User: A tryptophan sits on a strand at the binding site of this carbohydrate-binding protein from a Clostridiaceae bacterium. How does a minibinder meet it?

Target: MKTINYEENGVKLSKKTIKVGDTVKLFYDGLLKKSGASQVKVHTGYNDEWEEADYIDMVPEGEAFVTEVTIKKHGYFNCAFVDPAGNWDNNSGANYSFKVTKPRSTSTKKTADKETKTTKTSKSTKTAAKKSAKSKKA

Starting binder: QSFFFFFKGFKFKDMLKYQKQQLENFEKKQPDLSINYRPVNMFRYNLSQRLKSKEAKKYSDEEKKEGEEFLKELEKRLEELKKEIEEEEKEQQ

Modelled complex:
Amino acid sequence: MKTINYEENGVKLSKKTIKVGDTVKLFYDGLLKKSGASQVKVHTGYNDEWEEADYIDMVPEGEAFVTEVTIKKHGYFNCAFVDPAGNWDNNSGANYSFKVTKPRSTSTKKTADKETKTTKTSKSTKTAAKKSAKSKKA
Amino acid sequence: QSFFFFFKGFKFKDMLKYQKQQLENFEKKQPDLSINYRPVNMFRYNLSQRLKSKEAKKYSDEEKKEGEEFLKELEKRLEELKKEIEEEEKEQQ
């Protein structure tokens, strides 16, 4: 089984499988850091349109730059990294993309796991509910 | 994909100054050829893209000339690094 792995580029998430509503750590120890950058921002977005686009300051932690990201959309989570001088590490133009699996069910599984703030995730799940309903026939 | 600057206050001259300083640091601190090649090539790529960008229309002639001269220096340095890597590989055959 093949999974998406950018660890040779110094890019990874704290979880191998991510889904809408997850909060994960994004680690960067790639070319910008190796070239001497003392600050890094990550540019994030979802799917081909880079929905919910954002620029997040990353914090040095050990041998990497780190930030937390809450996954907002089903499909693909994209990122690219930039230093203060405007150098980008964007995987040679392809960016770094991680598949986002189907959103958590809010109607069946969430009644068993209520501690997770399901109402706020339900807003995101409502946006993805058409896709969840399609995949579950629900 | 060419993303616009989001670190406000950094100008093209700051990019050139930064890359020049880091190249000097690489040559003094990191003698491993494979480690030096990739960061230098990333600088070359980014400088080349910046000079081809619409933003380059706003650069002065002096800035463009300095940028183009440094791009040639990066390309020359990369060719030298490539030759050194190839020679190392031959010695290990």

Expert: The binder's Phe3 and Phe6, in a loop, lie against that residue, the target's Trp88. Two binder helices cover the target's Leu31 to Ala37 and Ala85 to Trp88. All structures here, and all verdicts on binding, are computed rather than measured.

User: Which way does binding move with Q1E and P39A?

Expert: Neither way, in the prediction. Binder position 1 makes no lasting contact before or after. In helix 2, Pro39 rests on the target's Ser35, while the smaller alanine only grazes Leu31 and Ser35, and the pose shifts. The starting design remains the reference.

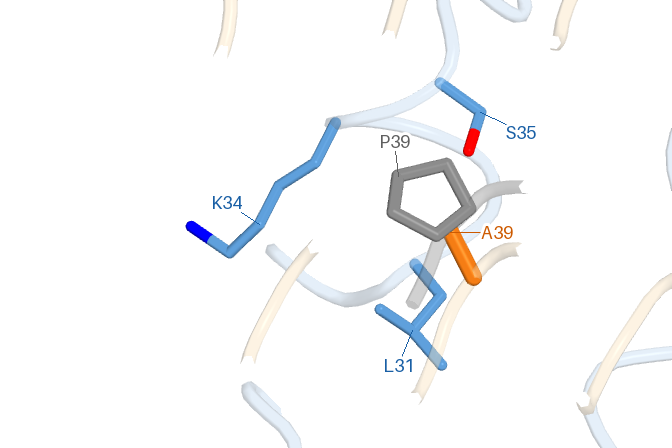
P39A beside the target's Leu31, Lys34 and Ser35, with the old side chain gray, the new one orange and target residues blue. Dashes in these pictures mark polar contacts in a single prediction; some don't hold up in repeat predictions, and the text doesn't count them.

User: Does Q22H weaken binding?

Expert: No, predicted binding looks unaffected. The binder's Gln22, in helix 1, hardly reaches the target's Ser35 and Gly36. Histidine hydrogen-bonds to the Ser35 backbone and lies against Gly36, but the binder's Arg50 loses a hydrogen bond, possibly offsetting that. The reference stays.

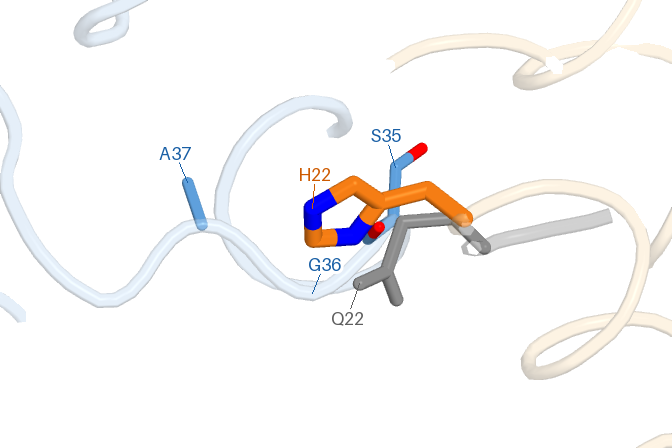
Q22H with the target's Ser35, Gly36 and Ala37.

User: How does M42L stack up against the reference?

Expert: Ahead of it in predicted binding. Leucine keeps methionine's contacts from helix 2 to the target's Leu31 and Leu32, and adds Asp89. A branched, less flexible side chain probably fits this hydrophobic patch more snugly. This candidate becomes the reference.

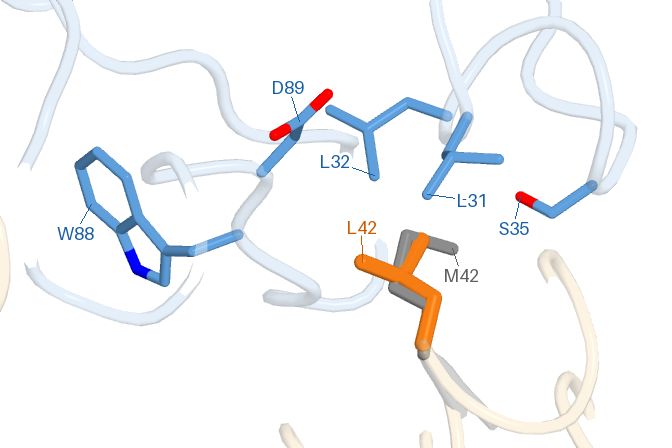
M42L among the target's Leu31, Leu32, Trp88 and Asp89.

User: What direction does binding take with P39L and Y45E?

Expert: Upward: it is predicted to improve. The binder's Leu39 keeps proline's contacts with the target's Lys34 and Ser35 and also reaches Leu31. Further along helix 2, Glu45 touches the target's Ser92 as tyrosine does, but adds a hydrogen bond. The pose shifts, and the binder's Arg38 bonds to the target's Glu8 backbone. Either substitution could be responsible, and both carry forward.

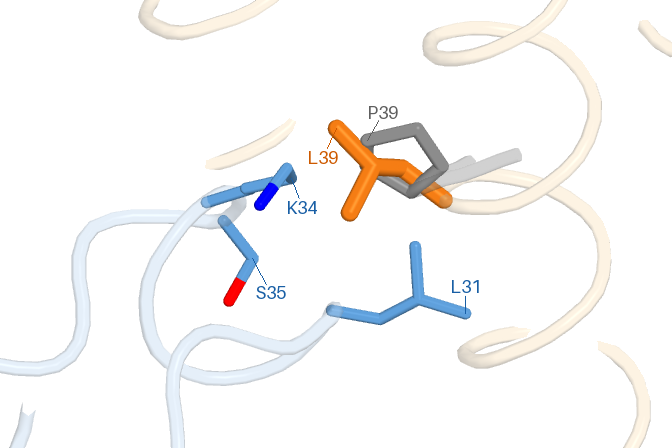
P39L near the target's Leu31, Lys34 and Ser35.

User: Does Q22P weaken binding?

Expert: Yes, according to the prediction. Proline sits closer against the target's Ser35 than glutamine does, but it lacks a backbone NH and probably strains helix 1. It is dropped.

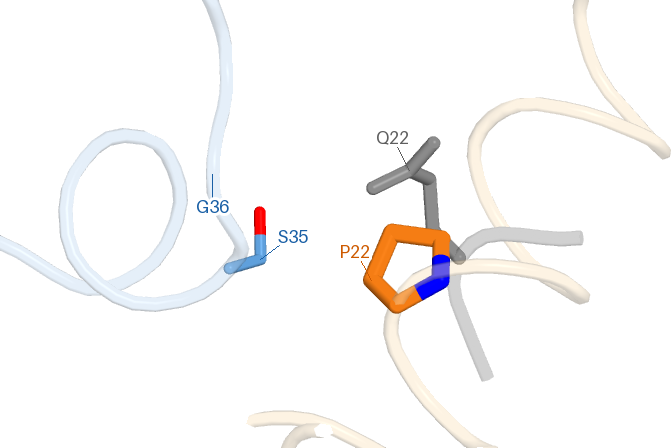
Q22P next to the target's Ser35 and Gly36.

User: How do F7L and Y18F together compare with the reference?

Expert: Behind it in modelled binding. The binder's loop residue Phe7 lies on the target's Val82 and Gly86, whereas leucine finds no stable partner. In helix 1, Phe18 still touches the target's Ala85 but lacks tyrosine's hydroxyl. The pose shifts, and either loss could matter. Neither substitution is kept.

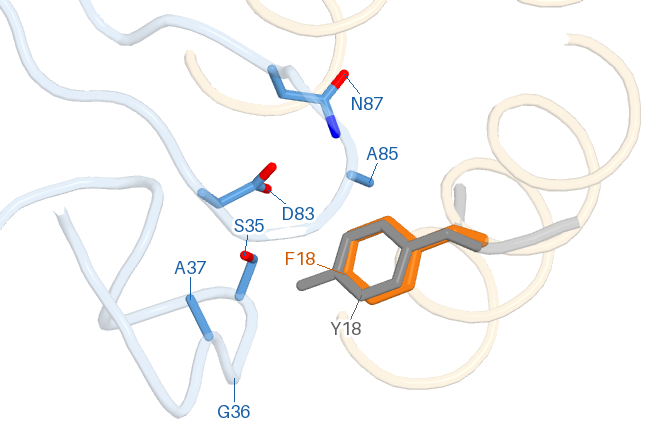
Y18F with the target's Ala37, Asp83, Ala85 and Asn87.

User: Which way does F43V push binding?

Expert: Steeply downward, in the prediction. The binder's Phe43 reaches from helix 2 to the target's Ser35 and Asn87. Valine holds neither, and the pose shifts. It seems too short to replace a ring bridging the two stretches of target, so Phe43 stays.

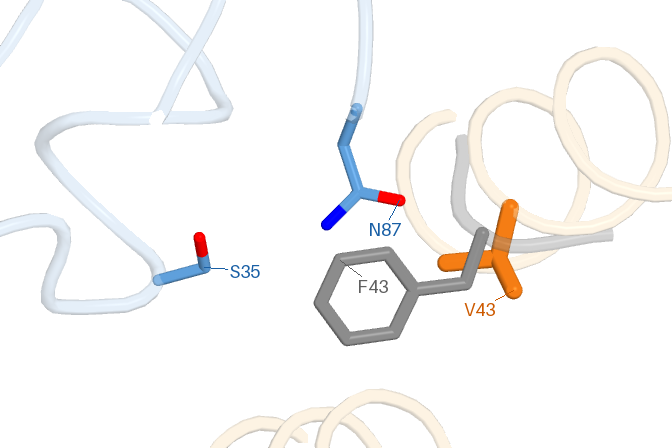
F43V with the target's Ser35 and Asn87.

User: Does Q22V cost any binding?

Expert: No, computed binding is about the same. Valine settles on the target's Ser35, which glutamine only brushes, while the binder's Leu39 loses the target's Lys34. A modest side chain seems tolerated here, and the reference is unchanged.

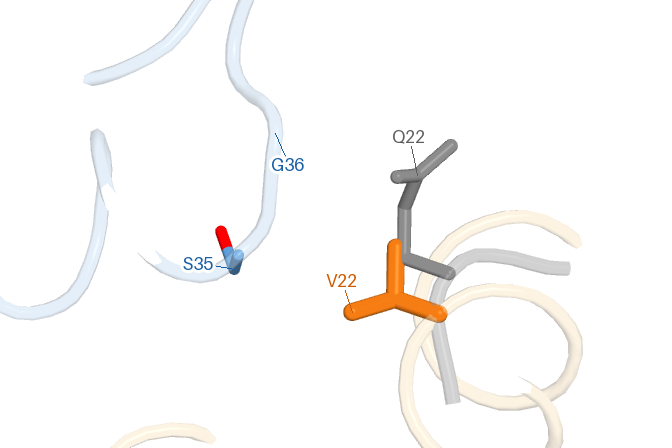
Q22V beside the target's Ser35 and Gly36.

User: Where does a candidate with M15F and Q22H stand?

Expert: Ahead of the reference in predicted binding. In helix 1, Phe15 covers the target's Ala85 and Asn87, which methionine only skims. His22 again engages the target's Ser35 backbone and Gly36, and the binder's Tyr18 gains a hydrogen bond to the target's Asp83. Q22H alone is neutral in the starting design, which points to the broad phenylalanine ring or to the combination. Both join the reference.

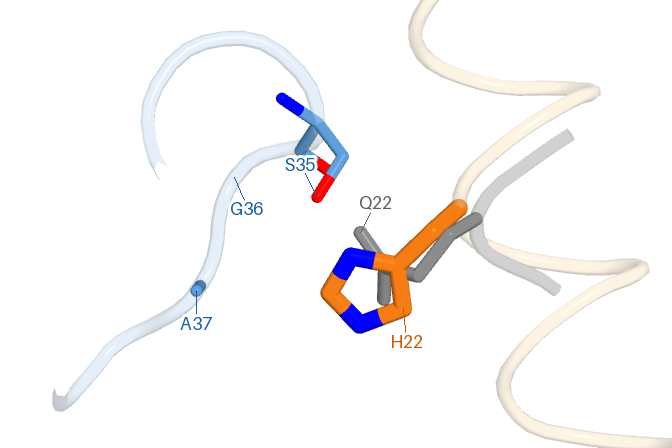
Q22H with the target's Ser35, Gly36 and Ala37.

User: Do F5Y and R38Y move binding up or down?

Expert: No change is predicted. The binder's loop residue Phe5 touches the target's Gln39, Lys41, Val82 and Asp83, while tyrosine makes no lasting contact. In helix 2, Tyr38 keeps the target's Leu31 but loses arginine's bond to the Glu8 backbone. The binder's Phe7 and Phe10 pick up contacts, perhaps compensating. The reference stands.

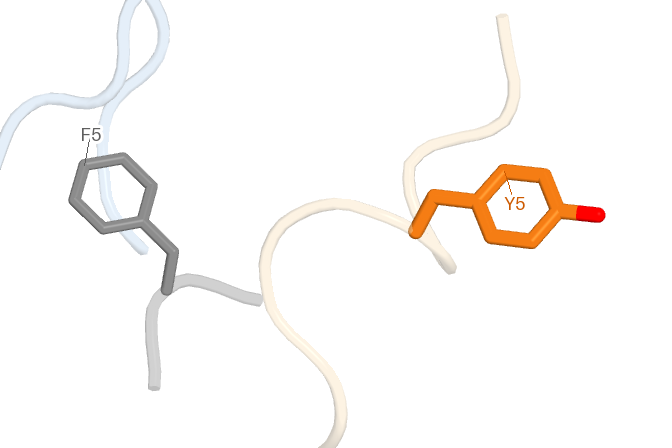
F5Y, with the old binder laid onto the new pose and no target residue close enough to draw.

User: Does N46H weaken binding?

Expert: Yes, the predicted loss is large. The binder's Asn46, in helix 2, lies against the target's Asn87 and hydrogen-bonds to the Trp88 backbone. Histidine keeps both and adds packing on Trp88, so its own contacts don't explain the drop. Its bulk may displace other parts of the binder, since Phe15 loses the target's Asn87 and Arg38 loses Glu8. Asn46 stays.

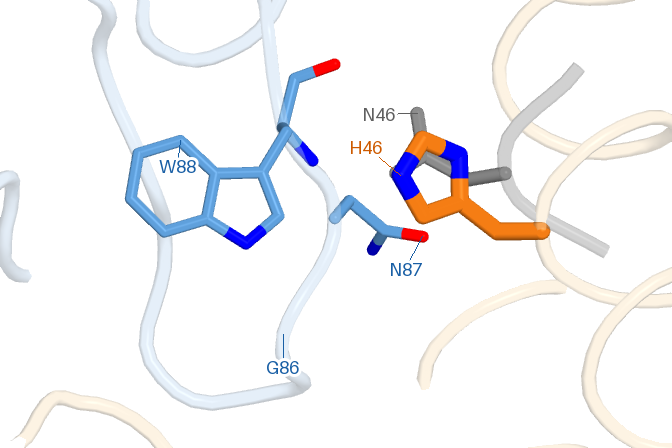
N46H against the target's Gly86, Asn87 and Trp88.

User: How does the pair F15A and L39W measure up?

Expert: Far behind in the prediction, with no reliable placement of the binder. Alanine removes the ring covering the target's Ala85 and Asn87, and tryptophan may crowd the spot where leucine meets the target's Leu31 and Ser35. Their effects can't be separated, and both are discarded.

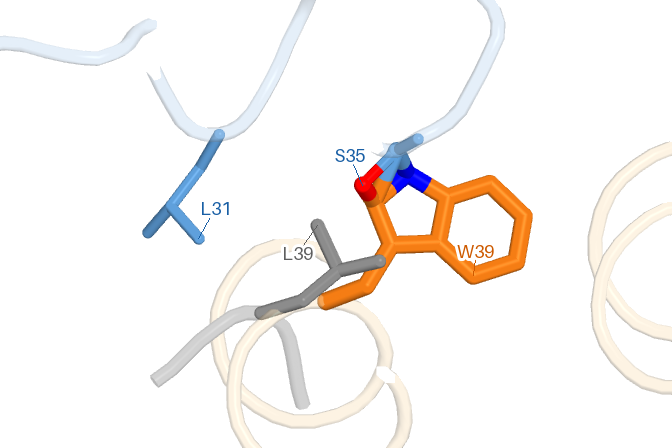
L39W near the target's Leu31 and Ser35.

User: Where do Y18V and N46Q take binding?

Expert: Sharply downward, as modelled. The binder's Val18 keeps the target's Ala85 but loses tyrosine's packing and hydrogen bond with Asp83. Gln46 retains the bond to the target's Trp88 backbone, yet the binder's Phe15, His22 and Leu42 each lose a contact. As with histidine, extra size at 46 may hurt, though Y18V could equally be responsible. Neither carries forward.

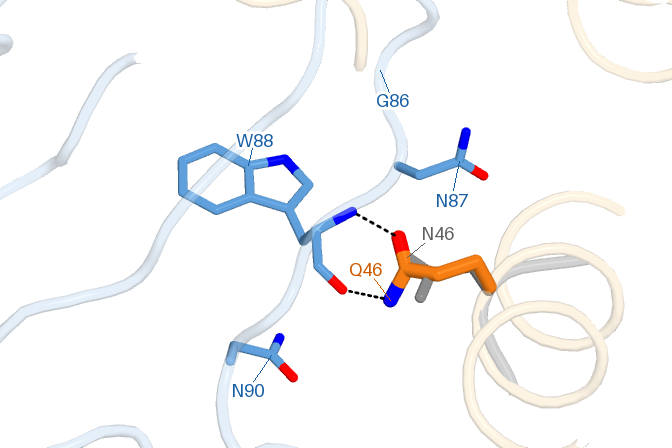
N46Q near the target's Gly86, Asn87 and Trp88, with the old binder laid onto the new pose.

User: Is binding weaker with H22Y?

Expert: Yes, it is predicted to be much weaker. Tyrosine touches the target's Ser35 but gives up histidine's backbone bond and Gly36 contact. The binder's Tyr18 also loses its bond to the target's Asp83. Since glutamine and valine are tolerated earlier without the Ser35 bond, the larger ring probably unseats helix 1. His22 stays.

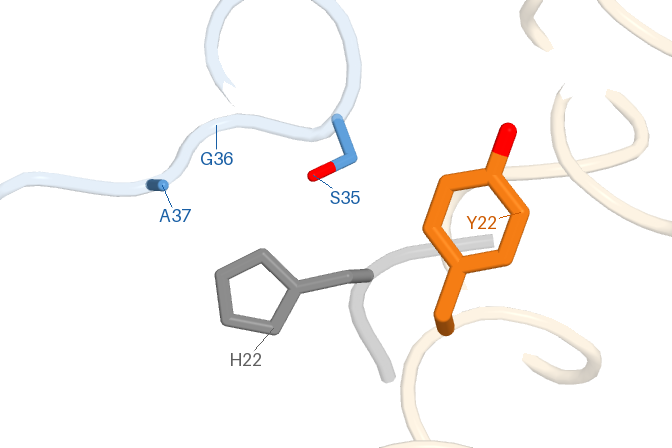
H22Y beside the target's Ser35, Gly36 and Ala37.

User: How does F5G fare against the reference?

Expert: Roughly level in computed binding. Glycine gives up the ring's contacts with the target's Gln39, Lys41 and Val82, and only skims Asp83 through Gly86. Those loop contacts appear dispensable, and the reference is unchanged.

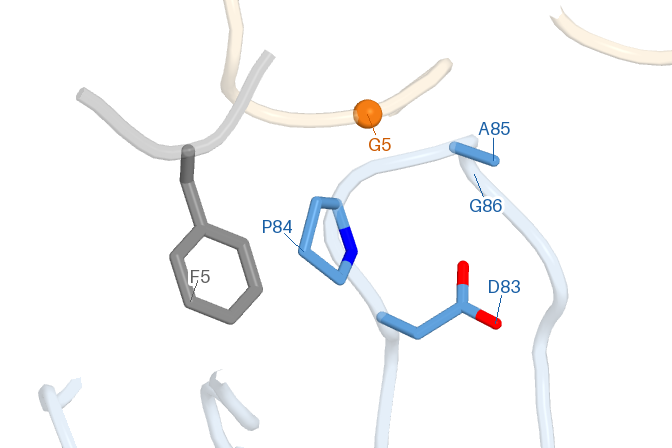
F5G near the target's Asp83 to Gly86, with the old binder laid onto the new pose.

User: In which direction do L42K and N46Y send binding?

Expert: Far downward in the prediction, and no dependable pose emerges. Lysine puts a charge where the binder's Leu42 meets the target's Leu31, Leu32 and Asp89. Tyrosine puts a large ring where Asn46 meets the target's Asn87 and Trp88. Either could disrupt the interface, and neither is kept.

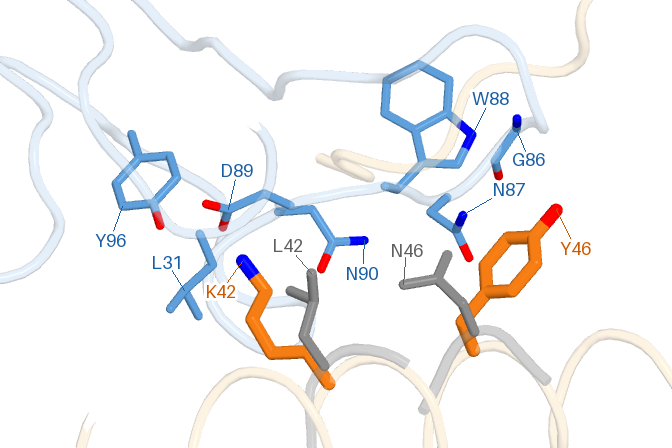
L42K and N46Y near the target's Leu31, Asn87, Trp88 and Asp89, with the variant laid onto the earlier design's pose.

User: Which design is best overall, and what does this target want?

Expert: The best carries M15F, Q22H, P39L, M42L and Y45E. Its predicted binding is far better than the starting design's, and its interface is modelled with confidence.

Final binder: QSFFFFFKGFKFKDFLKYQKQHLENFEKKQPDLSINYRLVNLFRENLSQRLKSKEAKKYSDEEKKEGEEFLKELEKRLEELKKEIEEEEKEQQ

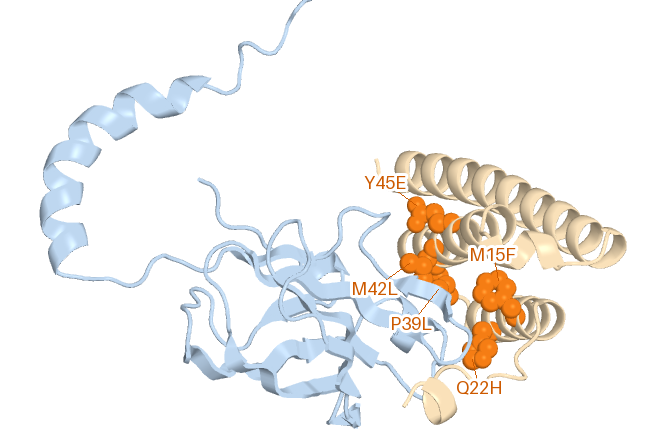
The whole final complex, with the target pale blue, the binder pale orange and side chains that differ from the start as orange spheres.

The predictions favor a binder that grips the target's Leu31 to Gly36 and Asp83 to Asp89 with both helices. On helix 2, the best-supported choices are leucine at 42 against the target's two leucines, a ring at 43 against Asn87, and a compact asparagine at 46 bonding to the Trp88 backbone. Leucine also suits 39, though it arrives with Glu45, whose Ser92 contact is absent from the final model.

On helix 1, they favor phenylalanine at 15 over the target's Ala85 and Asn87, tyrosine at 18 bonding to Asp83, and histidine at 22 against Ser35 and Gly36. The evidence for 15 and 18 comes from paired substitutions. The binder's loop position 5 looks forgiving.

They argue against shrinking binder residue 43, enlarging 46, or putting proline or tyrosine at 22. Less certainly, they disfavor removing the rings at 7, 15 and 18, tryptophan at 39 and a charge at 42.